Side-chain changes in a minibinder against a STAS/SEC14 domain-containing protein

Our target was a STAS/SEC14 domain-containing protein from Bacillales, with this sequence: MLTFIPSRDESTIAVEFSGTTTKEDAEKLEQYVKERFGENQEFNIFAKMHDVDGTTLMGMAYGMKFDAKRWSQFRKFAVVTDLKWLEAVTELGKFLPGLEARHFDKGEEEAAWAWLMD

The starting minibinder had this sequence: SGDGAYFAQDEAAYRRLLPLFGRLMEPLLAPKEREVIRRVFRRALRERMTFDEHVELFYRSAEEEDAAERQ

Every structure here was computed, and every effect came from comparing predicted interfaces rather than from measurement.

The first trial, Leu24→Met, was predicted to weaken binding relative to the parent, meaning the best design so far, here the starting one. Leu24, in the binder's first helix, had rested against the target's Val89 and Leu92. With methionine, the binder could not be placed reliably. Perhaps that hydrophobic patch suited a branched leucine better than a more flexible chain.

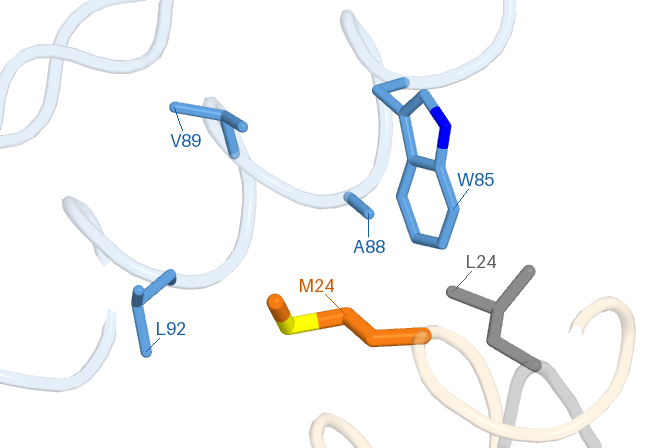
Leu24→Met near target Trp85, Ala88, Val89 and Leu92, with the old side chain gray, the new one orange and the target's residues blue. Dashes in these pictures mark polar contacts in a single prediction; the description keeps to bonds found in a majority of the models.

Ala5→Thr, near the beginning of the same helix, left predicted binding essentially unchanged. The alanine had made no consistent contact with the target, and threonine only grazed the target's Ala68. So light a touch probably buried too little surface to matter, and the parent stayed as it was.

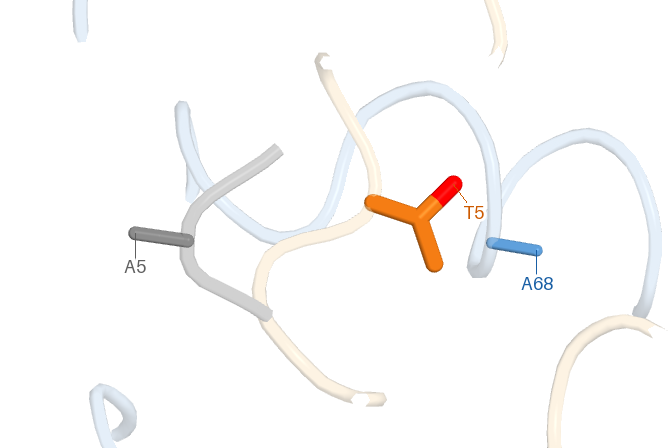
Ala5→Thr beside target Ala68, with the old binder superimposed on the new pose.

In the second helix, Val36→Trp scored below the parent. Valine had leaned on the target's Leu57, whereas the tryptophan variant gave no trustworthy arrangement of the complex. Both residues are hydrophobic, so the likelier difficulty was size: a broad indole ring may not have fitted where a small valine had. Valine was retained.

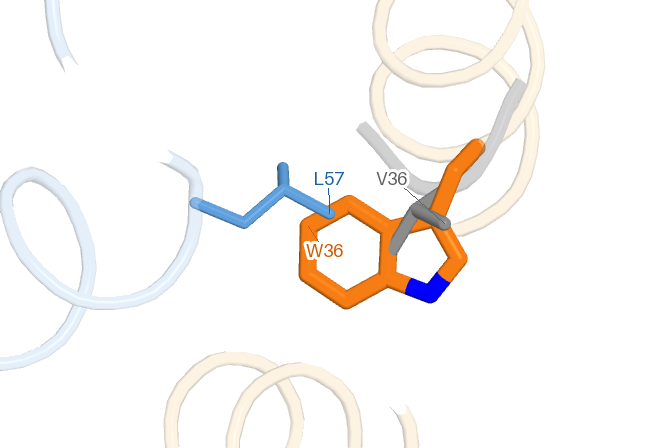
Val36→Trp next to the target's Leu57.

The Met25→Ile variant was predicted to bind worse and was set aside. Met25 had reached from the first helix to the target's Met60, and with isoleucine the binder's position became uncertain. Isoleucine branches right beside the backbone and has less reach, so one reading is that this contact depended on a long, pliable side chain.

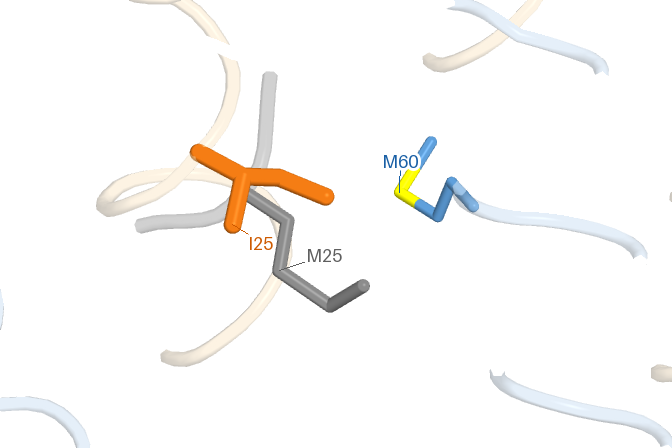
Met25→Ile alongside the target's Met60.

Next came Leu29→Ile, which reduced predicted binding. From the loop between the binder's first two helices, Leu29 had touched the target's Thr55, Leu57 and Met60. The variant yielded no dependable model to compare with that. Still, these two residues are isomers, which suggested that the shape of the side chain mattered here as well as its hydrophobicity. Leucine stayed.

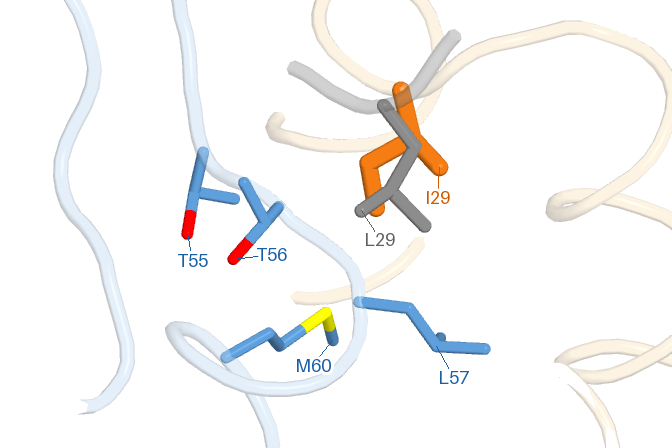
Leu29→Ile among target residues Thr55, Thr56, Leu57 and Met60.

With Gly2→Asn, the design scored about level with the parent. Glycine, in the loop at the binder's amino terminus, had not engaged the target in any lasting way, while asparagine lay against the target's Ser72 and Gly98. Chain ends are often mobile, which may be why these added contacts brought no benefit. The mutation was not kept.

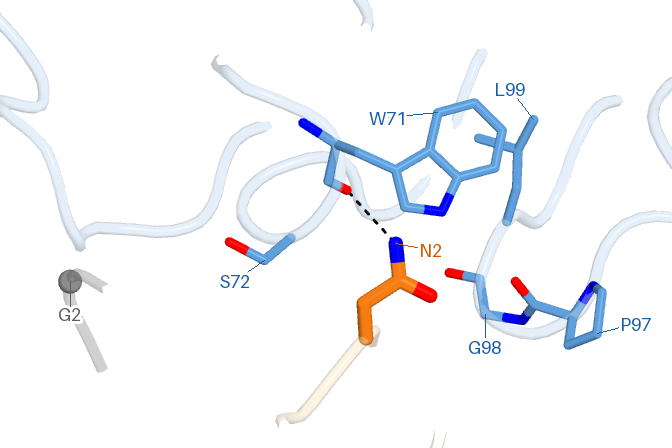
Gly2→Asn near target Trp71, Ser72, Pro97, Gly98 and Leu99, with the old binder overlaid on the new pose.

Ala5→Gly made no appreciable difference to predicted binding. Neither residue held a regular contact with the target. Glycine usually costs a helix some stability, but that cost may have been small so near the helix's beginning. Together with the threonine result, this suggested that the interface asked little of binder position 5, and alanine remained.

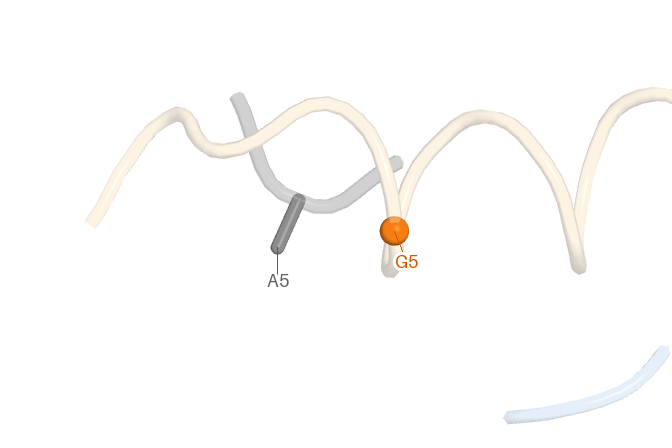
Ala5→Gly with the old binder placed on the new pose and no target residue near enough to draw.

In the third helix, Tyr59→Val was predicted to strengthen binding. The binder's tyrosine had hydrogen-bonded to the target's Tyr62 and lain against both that ring and Lys65. Valine still touched those target residues and added Ala61, while the binder's Glu63 took over as the hydrogen-bond partner of Tyr62. A compact side chain plausibly sat more snugly against the target's helix and left the polar work to a neighbor. This variant became the parent.

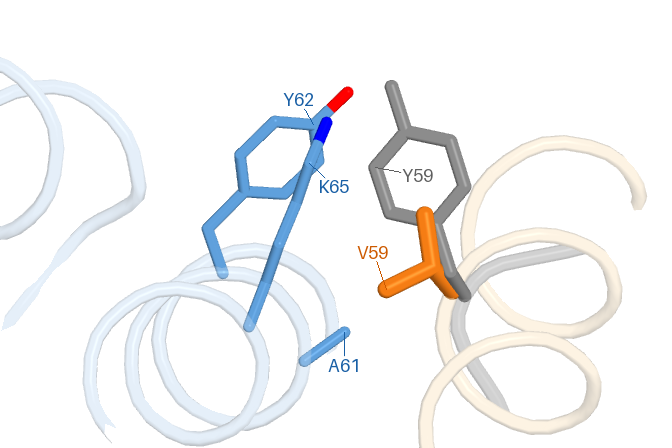
Tyr59→Val facing the target's Ala61, Tyr62 and Lys65.

Against that parent, Leu20→Lys was neutral for predicted binding. Lysine preserved the contact that leucine had made from the first helix to the target's Leu92. Nearby, the binder's Leu17 picked up target Leu96, and its Leu24 picked up target Ala88. The hydrocarbon stem of lysine may have stood in for leucine while its charge stayed in water. The change was not carried forward.

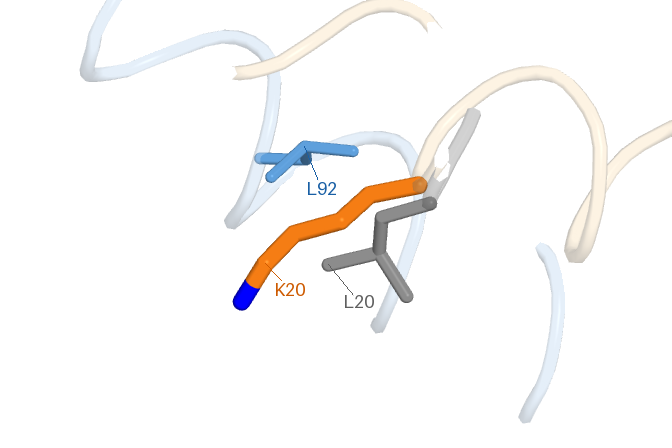
Leu20→Lys beside the target's Leu92.

Predicted binding fell with Glu33→Gln. Either residue touched the target's Leu57 from the second helix, but the binder as a whole shifted. Its Leu20 and Phe21 both left target Leu92, Leu20 moved to target Glu91, and the backbone hydrogen bond between binder Leu28 and target Thr55 disappeared. Those losses could account for the result, although why removing a charge moved the binder was unclear. Glutamate was kept.

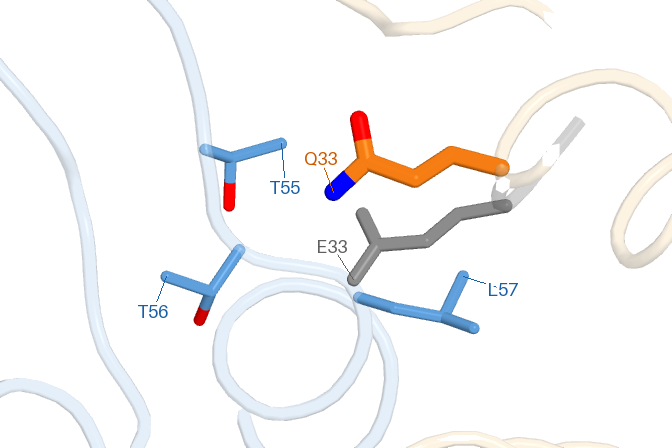
Glu33→Gln with target residues Thr55, Thr56 and Leu57.

Glu65→Met, in the third helix, scored far below the parent and was dropped. Methionine met the target's Leu57, as glutamate had. The binder's Leu29 lost its hold on Leu57, yet its Phe21, Leu24 and Ile37 gained contacts with target Val89, Ala88 and Leu57, respectively. These changes did not explain so large a fall. They did show that facing a leucine was no guarantee that a hydrophobic residue would be favored.

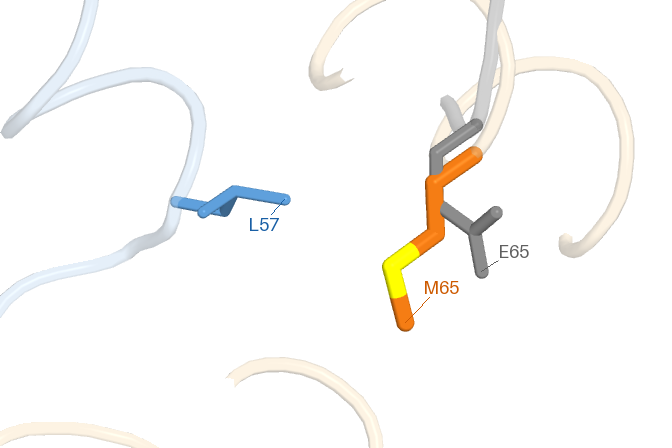
Glu65→Met opposite the target's Leu57.

With His54→Met, predicted binding improved. Histidine, in the third helix, had had no stable partner on the target, but methionine reached the target's Met64. The binder's Phe41 also came against Met64, and its Leu24 gained target Ala88, although its Ile37 drew back from target Met60. Exchanging a polar ring for a flexible, nonpolar chain probably completed a hydrophobic cluster around Met64. The new parent carried His54→Met/Tyr59→Val.

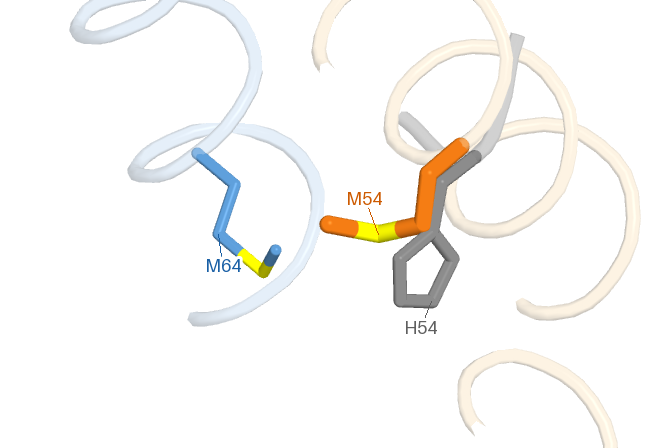
His54→Met next to the target's Met64.

The Ala62→Met variant was predicted to bind far worse. Alanine, in the third helix, had sat directly against the target's Leu57, and with methionine no convincing placement of the binder emerged. When a lone methyl group reaches the other protein, the surfaces are already close, so the longer chain may simply have had nowhere to go. Alanine stayed.

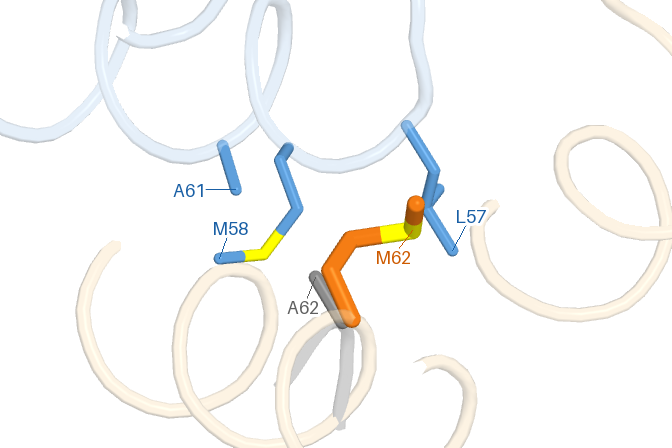
Ala62→Met near target Leu57, Met58 and Ala61, with the variant superimposed on the earlier design's pose.

Back in the first helix, Leu17→Phe left predicted binding about where it was. Leucine had contacted the target's Phe95 and Leu96, and phenylalanine turned to Leu92 instead. The binder's Phe21 traded target Leu96 for Met64, its Phe7 lost target Trp71, and its Leu28 lost target Met60. This hydrophobic surface seemed able to accommodate the ring by rearranging, without net gain, and the parent stood.

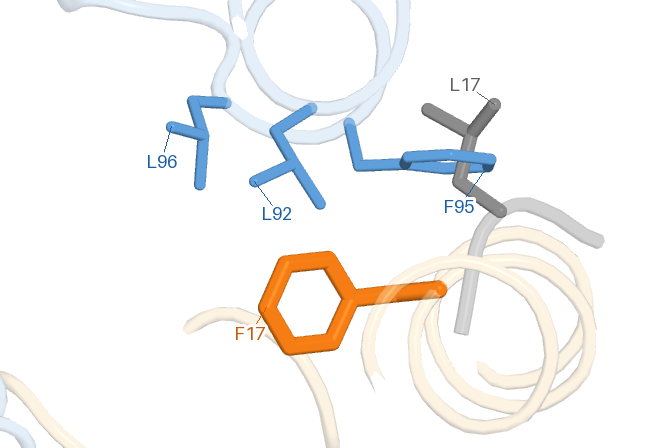
Leu17→Phe among the target's Leu92, Phe95 and Leu96.

Val55→Trp scored much the same as the parent. From the third helix, valine had touched the target's Met64, Lys65 and Ala68. Tryptophan lay along target Ala61, Tyr62 and Lys65 and hydrogen-bonded to the backbone of Ala61. The binder also shifted: its Leu20 exchanged target Leu92 for Glu91 and Phe95, its Ile37 regained target Met60, and its Phe21 lost target Leu92 and Leu96. Gains and losses may have cancelled, and valine was retained.

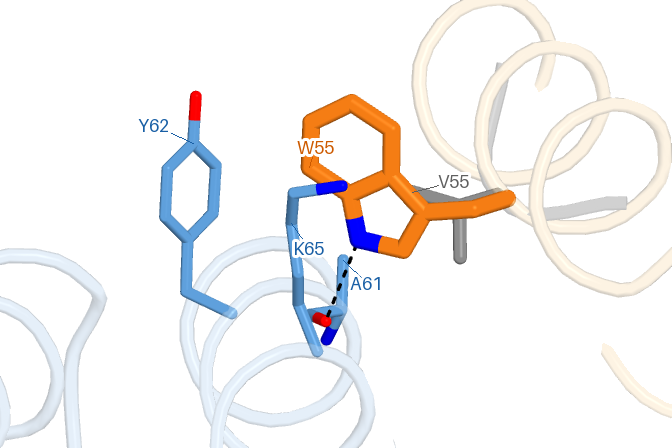
Val55→Trp by target Ala61, Tyr62 and Lys65, with the old binder overlaid on the new pose.

Predicted binding held steady with Phe7→Leu. In the first helix, phenylalanine had touched the target's Trp71 and Leu96, and leucine kept only Trp71. Apparently neither the aromatic ring nor its extra reach was essential here. The mutation was not adopted.

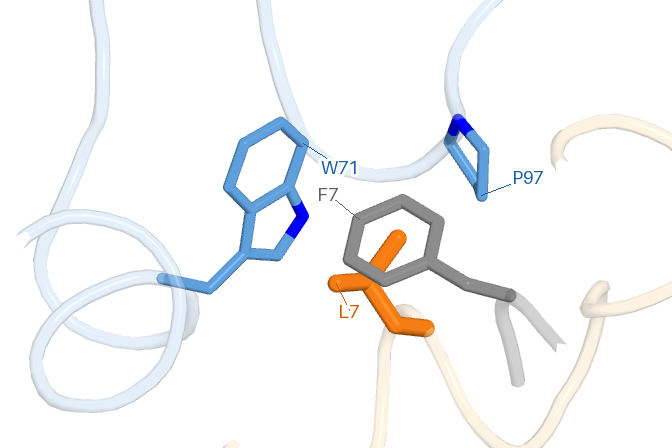
Phe7→Leu near target Trp71 and Pro97, with the old binder placed on the new pose.

Ile37→Leu, in the second helix, scored above the parent. Isoleucine by then only brushed the target's Met60, whereas leucine settled against it. Moving the branch farther from the backbone probably put the bulk of the side chain within reach of that methionine, and leucine's greater preference for helices may have helped. This mutation was carried into the parent.

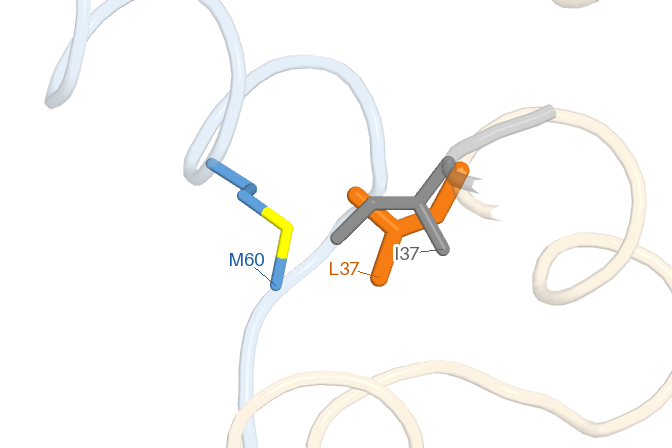
Ile37→Leu alongside the target's Met60.

Met25→Phe was predicted to weaken binding. Where methionine had met the target's Met60, the ring went to Trp85. The binder's Glu33 gained a hydrogen bond to the backbone of target Leu57, but its Asp10 lost target Pro97, and its Leu20 and Phe21 lost target Leu92. With both a rigid ring and a branched isoleucine faring worse, this position seemed to favor methionine's slender, adaptable chain, which was kept.

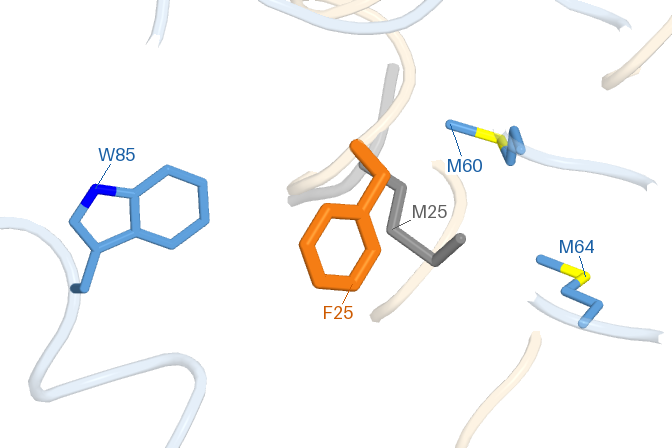
Met25→Phe with the target's Met60, Met64 and Trp85.

Ala67→Glu had no evident effect on predicted binding and was not retained. Near the end of the third helix, neither residue made a persistent contact with the target, so the added charge presumably just faced the solvent.

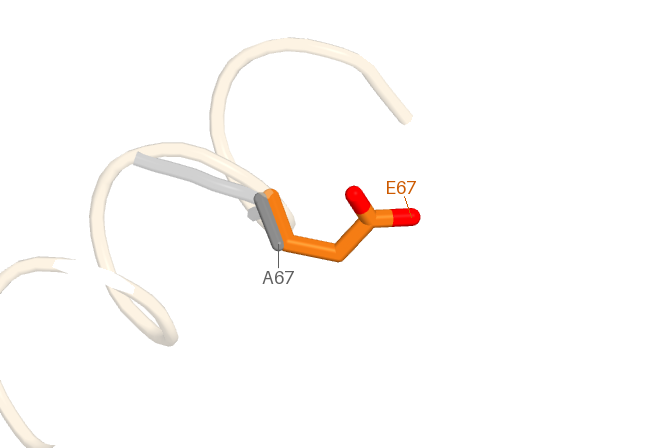
Ala67→Glu, with no target residue close enough to be shown.

The best design overall was therefore Ile37→Leu/His54→Met/Tyr59→Val, which was predicted to bind far better than the start and had a confidently modelled interface. Here is its sequence: SGDGAYFAQDEAAYRRLLPLFGRLMEPLLAPKEREVLRRVFRRALRERMTFDEMVELFVRSAEEEDAAERQ

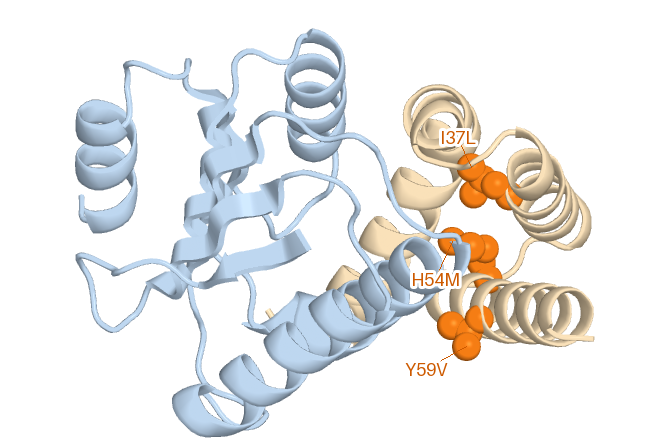
The whole final complex, with the target pale blue, the binder pale orange and the side chains that differ from the start as orange spheres.

So what did this target want from a binder? The predictions favored closely fitted hydrophobic side chains along the target's helix from Leu57 to Ala68. The binder's Phe58 spanned target Leu57, Met60, Ala61 and Met64, though it was never varied. Around it, the gains came from binder Leu37 against target Met60, binder Met54 against target Met64, and a compact binder Val59 against target Ala61, Tyr62 and Lys65, with the binder's Glu63 supplying a hydrogen bond.

The favored models also covered the target's patch around Val89, Leu92 and Leu96 with the binder's Leu17, Leu20, Phe21 and Leu24, and kept the backbone hydrogen bond from binder Leu28 to target Thr55. On the binder, they preferred leucine at positions 24 and 29, methionine at 25, and, around the target's Leu57, small residues at 36 and 62 with glutamates at 33 and 65.

The predictions argued against crowding that leucine with bulkier side chains or replacing those glutamates with neutral ones, and most strongly against methionine at binder position 62 or 65. The substitutions tried at binder positions 2, 5, 7, 17, 20, 55 and 67 made little difference, even when they added contacts. Predicted binding gained most from side chains of suitable size and shape facing the target's Met60, Ala61 and Met64.